The target is a Rop-like protein from Verrucomicrobiota, or possibly one domain of it.

Target sequence: MDRPAAIAQIREAAKNIALQFMKIHPALPGLNDAETMGDCIKALHEMTVQIEIIKKKVGKLERQDDSTIL

Starting nanobody (VHH), numbered sequentially along the chain: EVQLLESGGGLVQAGDSLRLSCAASGRTISDYAMGWFRQAPGKEREFVAAIDSDGDVTYYADSVKGRFTISRDNAKNTVYLQMNSLKPEDTAIYYCAAAKYLLYFLEGDEDAMNYWGQGTQVTVSS

Co-folded model of the target and the binder:
């Protein structure tokens, strides 16, 4: 797998993960336990930050590659 | 700061389509997730649709899924809401909003949004 294909695969996977977080969030009130719901929301926020970091890192690498193609 | 200005609202009949625009100024929205809320008379503001910062992930309320499409043009610093097959129940003031992350649009707290627009009225008659 070359680098452009790897970047595309990582970005697609990161998008799918973000979508799954959006599915988790509305189910949390159904736990009927405020402490658990709060802990899960904090965890979702932290995971969201980490997924965005992955997207930024591969995006930076992609921009570096595009600059060298001149 | 970012200033958000909605446009494209109006009075239409059931079954019609409208396209809302949200133009941002002051700063680019390319680092923000963008979305739409609506508030009908006597009701609480409700989530409609949201799109992530690069436009790749969209999320919709069940009541509009299949009828509404959110999109963005980061070069024009603008977000759109295409509303098809409009129903009287869609009558509301529609607000554009910006947040750091897409997930924040599911928070029930208005403080989760970094910026809010002024709103545009959509009225759908039977």
């Amino acid at each position: 797998m070359d680098r452009p294909a790897a970047i595309a695969q990582i970005r697609e996977a990161a998008k799918n993960i973000a979508l799954q977080f959006m599915k988790i969030h509305p189910a949390l009130p159904g736990l009927n336990d405020a402490e658990t719901m709060g802990d899960c929301i904090k965890a979702l926020h932290e995971m969201t930050v980490q997924i965005e970091i992955i997207k930024k890192k591969v995006g930076k690498l992609e921009r570096q590659d595009d600059s060298t193609i001149l | 700061e970012v200033q958000l200005l909605e446009s494209g609202g109006g009075l239409v009949q059931a079954g019609d389509s409208l396209r809302l625009s949200c133009a941002a100024s002051g700063r680019t929205i390319s680092d923000y997730a963008m979305g739409w809320f609506r508030q009908a008379p006597g009701k609480e503001r409700e989530f409609v649709a949201a799109i992530d910062s690069d436009g790749d992930v969209t999320y919709y309320a069940d009541s509009v899924k299949g009828r509404f499409t959110i999109s963005r043009d980061n070069a024009k610093n603008t977000v759109y809401l295409q509303m098809n097959s409009l129903k009287p129940e869609d009558t509301a003031i529609y607000y554009c909003a910006a947040a750091k992350y897409l997930l924040y649009f599911l928070e029930g707290d208005e403080d989760a949004m970094n910026y809010w627009g002024q709103g545009t009225q959509v009225t759908v008659s039977s």

All structures and outcomes described here are computed predictions, and none is an experimental measurement.

The first candidate carries E107D in the binder's CDR3, and one would expect it to bind more tightly than the starting design. E107 forms a hydrogen bond with target H45, while the shorter D107 bonds to both H45 and H25. Engaging two histidines with one carboxylate is a plausible source of the gain. This candidate becomes the running best.

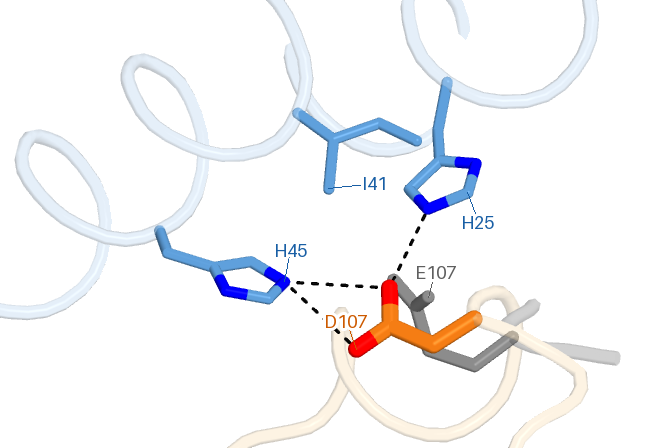
E107D beside target H25, I41 and H45, with the old side chain in gray, the new one in orange and target residues in blue. Each close-up shows one of several predicted models, with close polar atoms joined by dashes; the description keeps to bonds found in a majority of the models.

The binder bearing L103F and L106N, both in CDR3, is predicted to stick to the target less well than the running best. F103 keeps the leucine's contacts with target F21, M22, H25, L44 and H45 and adds a backbone hydrogen bond to H25. N106 exchanges nonpolar contact with target M22 and H25 for a hydrogen bond to H25 and contact with P26.

Elsewhere, binder D54 loses its salt bridge to target R11 and approaches the like-charged E52, and binder Y101 leaves target V49 and E52. New contacts from binder D56 to target K55 and from binder Y59 to target L19 apparently do not compensate. Neither mutation can be singled out, and both are dropped.

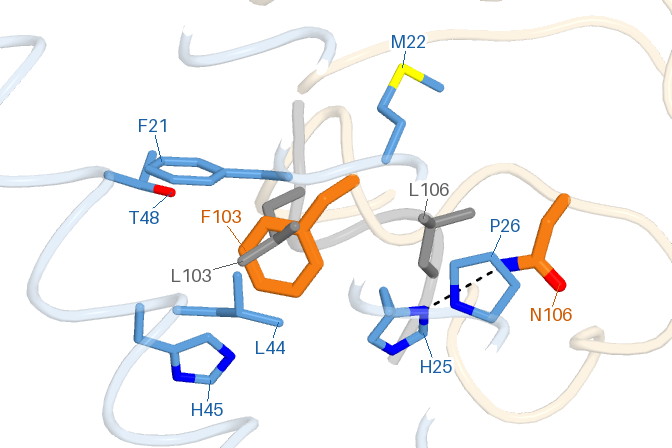
L103F and L106N with target F21, M22, H25, P26, L44, H45 and T48.

Making L103F alone in the running best sends predicted binding down. Where the leucine rests against target F21, M22, H25, L44 and H45, the phenylalanine touches only H45 and T48. Binder Y101 also loses target T48, binder L102 loses target M22, and binder V57 moves from target K15 toward M22. In this setting the ring seems unable to settle into the leucine's largely nonpolar site.

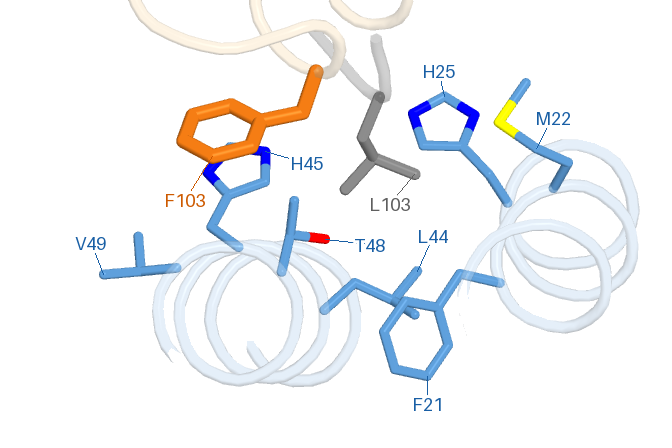
L103F with target F21, M22, H25, L44, H45, T48 and V49.

The CDR3 mutation Y101I pushes predicted binding downward. The tyrosine lies against target T48, V49 and E52, and the isoleucine keeps the first two while exchanging E52 for H45. Binder S53 gains a hydrogen bond to target E52, and binder V57 reaches target M22. However, binder L103 loses target F21, M22 and H25, so the cost probably arises at this nearby position. The running best still carries only E107D.

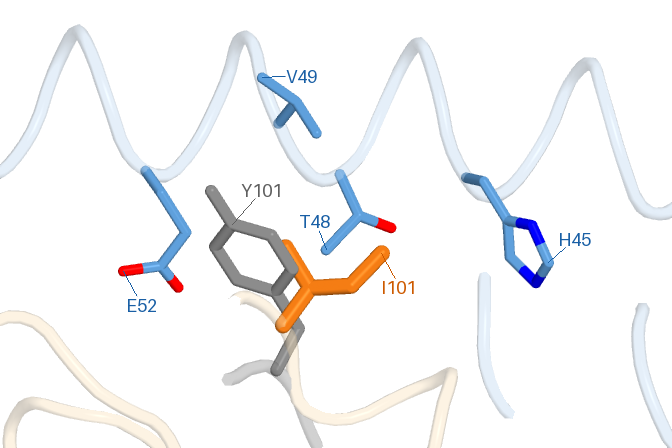
Y101I with target H45, T48, V49 and E52.

With L102W, also in CDR3, the binder is expected to bind much less tightly. The tryptophan retains the leucine's contact with target M22 and adds A18. At the same time, binder L103 comes away from target F21 and M22, and binder V57 from target L19. The bulky indole appears to gain its contact by displacing more useful ones, and the mutation is discarded.

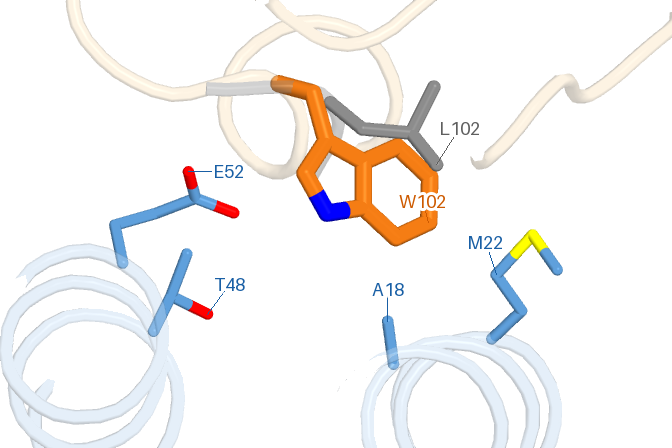
L102W with target A18, M22, T48 and E52.

Our model suggests that Y59L, in CDR2, hinders recognition of the target. Both tyrosine and leucine lie against target M22, so the contacts do not explain the decline. One possibility is that a flat aromatic ring suits the methionine's sulfur-containing side chain better than an aliphatic group does.

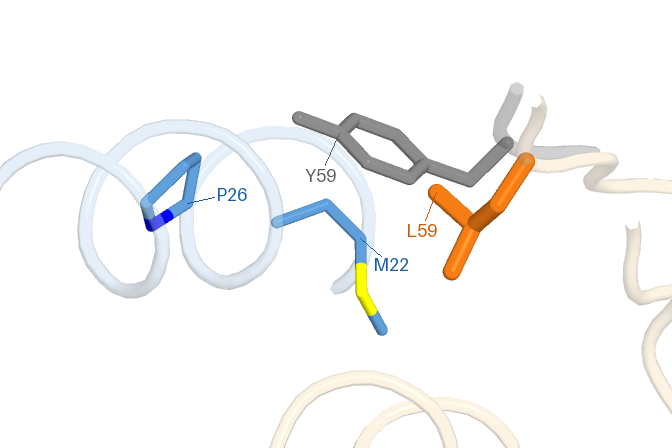
Y59L with target M22 and P26.

One would expect the Y59I candidate to bind more weakly than the running best. Isoleucine also preserves the contact with target M22, again leaving no visible cause. The similar result for two differently branched side chains suggests that the tyrosine's ring or hydroxyl contributes something that nonpolar contact alone does not. Y59 is retained.

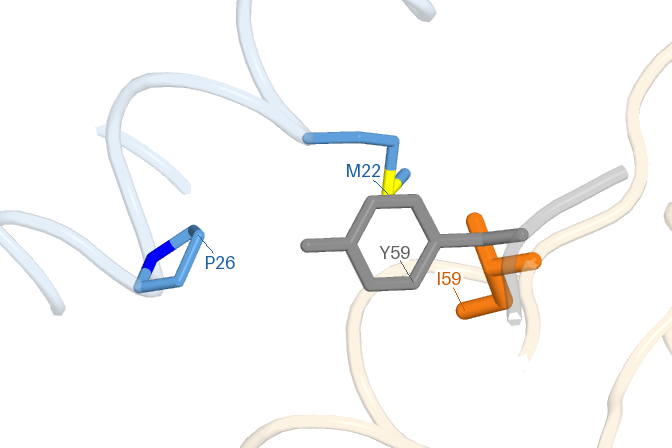
Y59I with target M22 and P26.

The binder bearing D107G is predicted to stick to the target far less well than the running best. Glycine removes the carboxylate that bonds to target H25 and H45, and the candidate has no reliable binding geometry from which to read new contacts. The lost hydrogen bonds are a likely cause, although added flexibility in CDR3 may contribute. D107 stays.

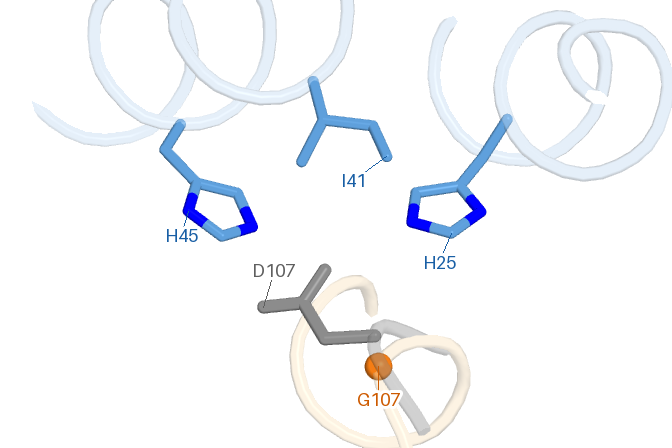
D107G with target H25, I41 and H45.

If V57N in CDR2 and L103V in CDR3 are made together, predicted binding falls sharply. In the running best, V57 touches target K15 and L19, and L103 spans target F21, M22, H25, L44 and H45. The candidate cannot be placed on the target with confidence. Asparagine makes one nonpolar contact polar and valine shortens another, so either or both could be responsible. Neither is kept.

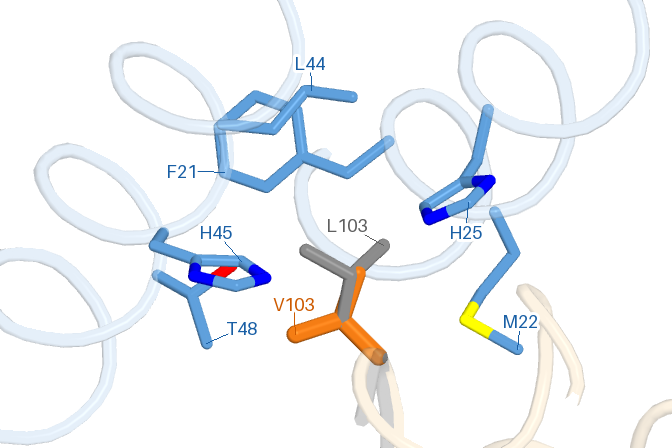
L103V with target F21, M22, H25, L44, H45 and T48, with the variant overlaid on the earlier design's pose.

Combining Y101I and L103F pushes predicted binding upward, although each alone lowers it. I101 exchanges target E52 for H45 and keeps T48 and V49, as it does by itself. F103 now holds the leucine's contacts with target F21, M22, H25 and L44, with T48 replacing H45. The smaller residue at 101 may let the loop seat the larger ring at 103, which in turn reaches surface that leucine loses when paired with I101.

Binder D31 in CDR1 gains contact with target K56, and binder S53 bonds to target E52. Binder V57 moves from target K15 to M22, and binder D54 gives up its salt bridge to target R11. The running best now carries Y101I, L103F and E107D.

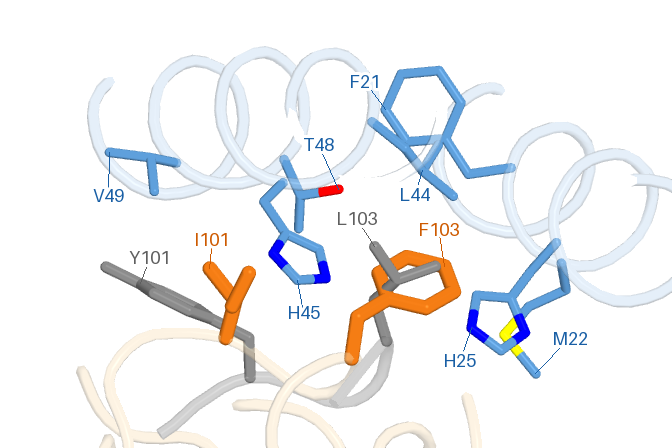
Y101I and L103F with target F21, M22, H25, L44, H45, T48 and V49.

With V57D, the binder is expected to bind far less tightly. In the running best, the valine sits against the nonpolar side chains of target L19 and M22, whereas the aspartate candidate yields no dependable model of the complex. A carboxylate there would probably shed water without finding a partner, and it adds charge to a loop already holding binder D52, D54 and D56. V57 is retained.

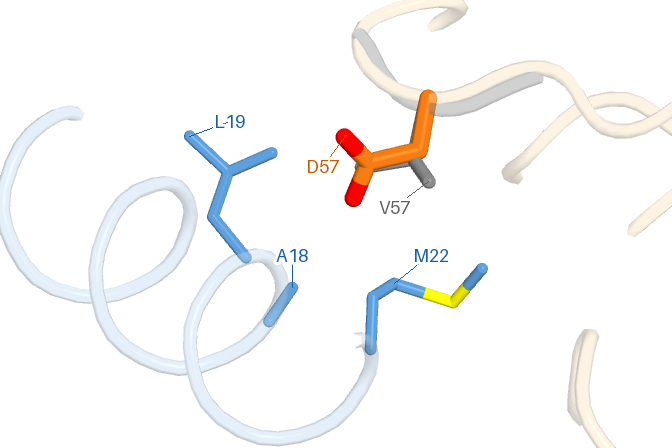
V57D with target A18, L19 and M22, with the variant superimposed on the earlier design's pose.

Our model suggests that L102I enhances recognition of the target. By this stage the leucine only grazes target M22, and the isoleucine makes no persistent contact at all. The one gain is between binder V57 and target A18. The benefit therefore seems indirect, perhaps because the β-branched side chain shapes CDR3 or leaves room for CDR2. L102I joins the running best.

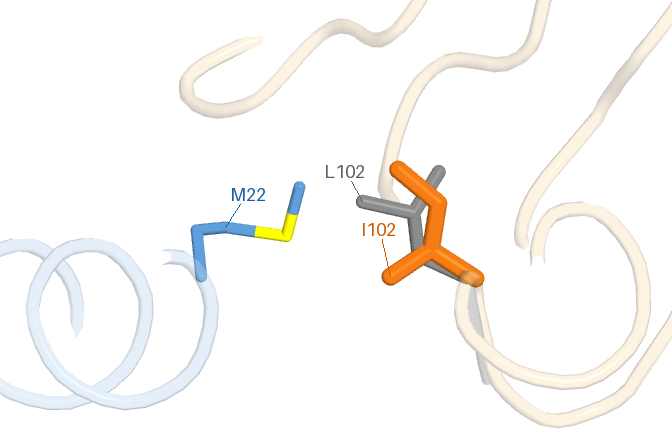
L102I with target M22.

One would expect the D107E candidate, which restores the starting residue, to bind more tightly than the running best. The glutamate keeps both hydrogen bonds, to target H25 and H45, and also rests against H25, which binder L106 no longer touches. In the starting design, glutamate bonds only to H45. The preferred length thus appears to depend on the rest of the loop, with each gain at this position going to a side chain that reaches both histidines. E107 is carried forward.

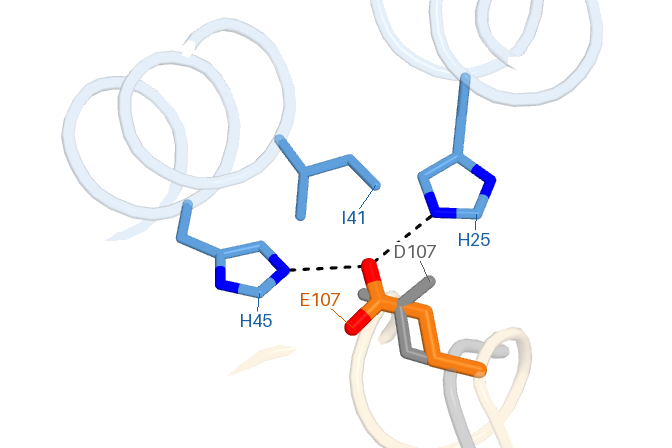
D107E with target H25, I41 and H45.

The binder bearing Y104D, in CDR3, is predicted to stick to the target much less well than the running best. The tyrosine lies against target H45, which the aspartate hardly reaches. Binder E107 also loses its hydrogen bond to H45 and its nonpolar contact with target H25. The ring may both cover the histidine and help position E107, roles that a short acid is unlikely to fill. The mutation is dropped.

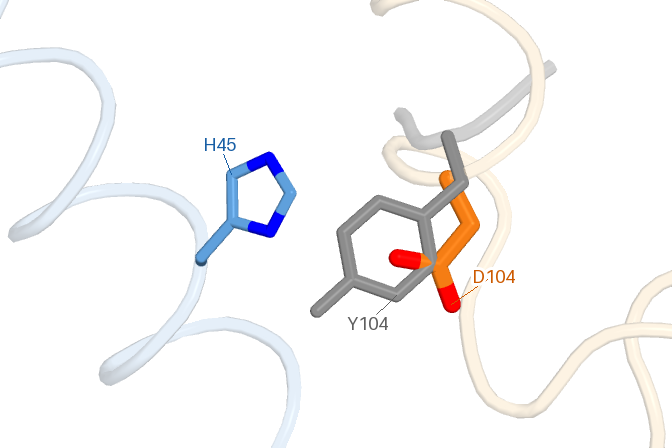
Y104D with target H45.

Making F103M and Y104F together sends predicted binding steeply down. M103 keeps target F21, M22 and H25 and gains H45, but loses L44 and T48. F104 still touches target H45, though without the tyrosine's hydroxyl. A flexible methionine may fill the site less completely than a rigid ring, but the two mutations are not tested separately and the loss cannot be assigned to either. Both are set aside.

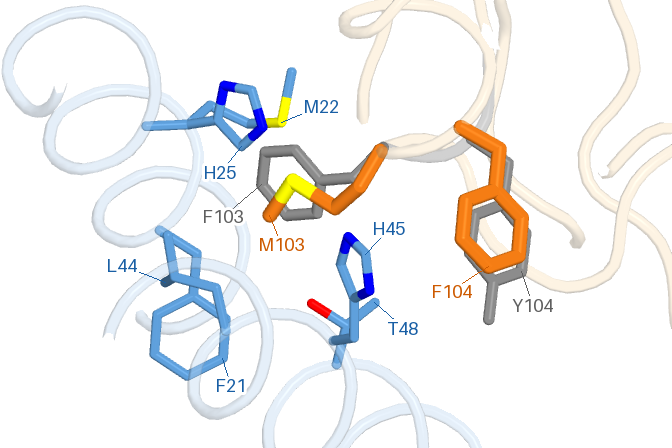
F103M and Y104F with target F21, M22, H25, L44, H45 and T48.

The pair I101L and I102Y pushes predicted binding far downward. L101 retains target H45 and T48 but loses V49. Y102 lies against target T48, whereas the isoleucine at most brushes M22, and binder D31 loses contact with target K56. Altered branching at 101 or bulk at 102 could shift the loop. The latter would agree with the L102W result, although this candidate does not isolate it. The running best is unchanged.

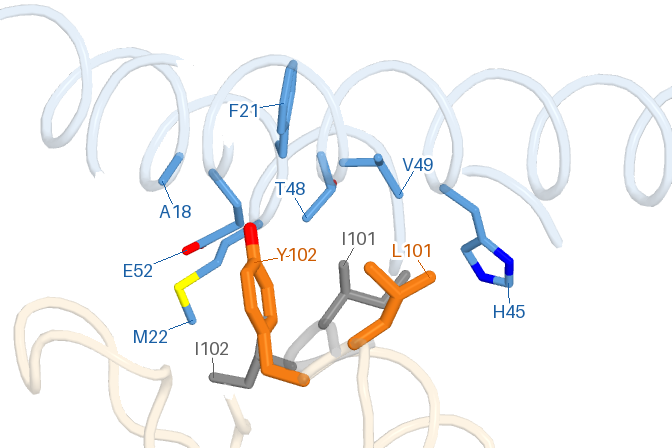
I101L and I102Y with target A18, F21, M22, H45, T48, V49 and E52.

The best design overall differs from the start by Y101I, L102I and L103F. It is predicted to bind far better than the starting design, and its interface is modelled with confidence.

Final sequence: EVQLLESGGGLVQAGDSLRLSCAASGRTISDYAMGWFRQAPGKEREFVAAIDSDGDVTYYADSVKGRFTISRDNAKNTVYLQMNSLKPEDTAIYYCAAAKIIFYFLEGDEDAMNYWGQGTQVTVSS

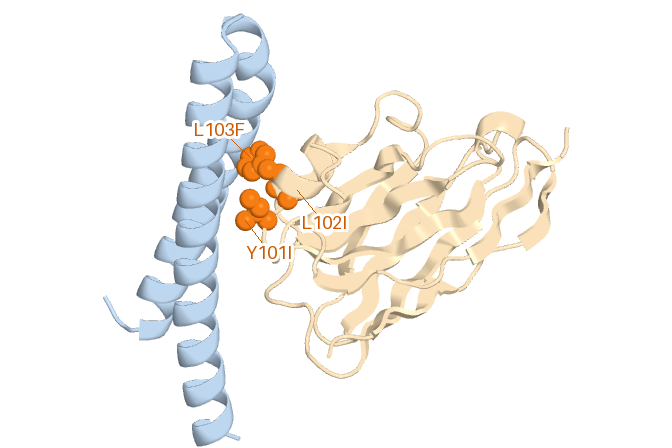
The whole final complex, with the target in pale blue, the binder in pale orange and side chains that differ from the start as orange spheres.

On this helical surface, the predictions favor a nonpolar core flanked by acidic residues. At its center is phenylalanine at binder position 103, covering target F21, M22, H25, L44 and T48, paired with isoleucine at 101 against target H45, T48 and V49. Binder V57, Y59 and L106 surround target M22, with a nonpolar side chain favored at 57 and tyrosine at 59. Position 102 does best with isoleucine, which needs little contact of its own.

The target's histidines favor tyrosine at binder position 104, against H45, and a carboxylate at 107 that reaches both H25 and H45, which in the final loop is best supplied by glutamate. At the other flank, binder D52 and D54 form salt bridges with target K55, binder D31 pairs with target K56, and binder S53 bonds to target E52, although none of these positions is varied.

The predictions disfavor aspartate at binder position 57 or 104, leucine or isoleucine at 59, large aromatics at 102 and glycine at 107. They also disfavor introducing I101 or F103 without the other, so nearby CDR3 positions are best judged in combination.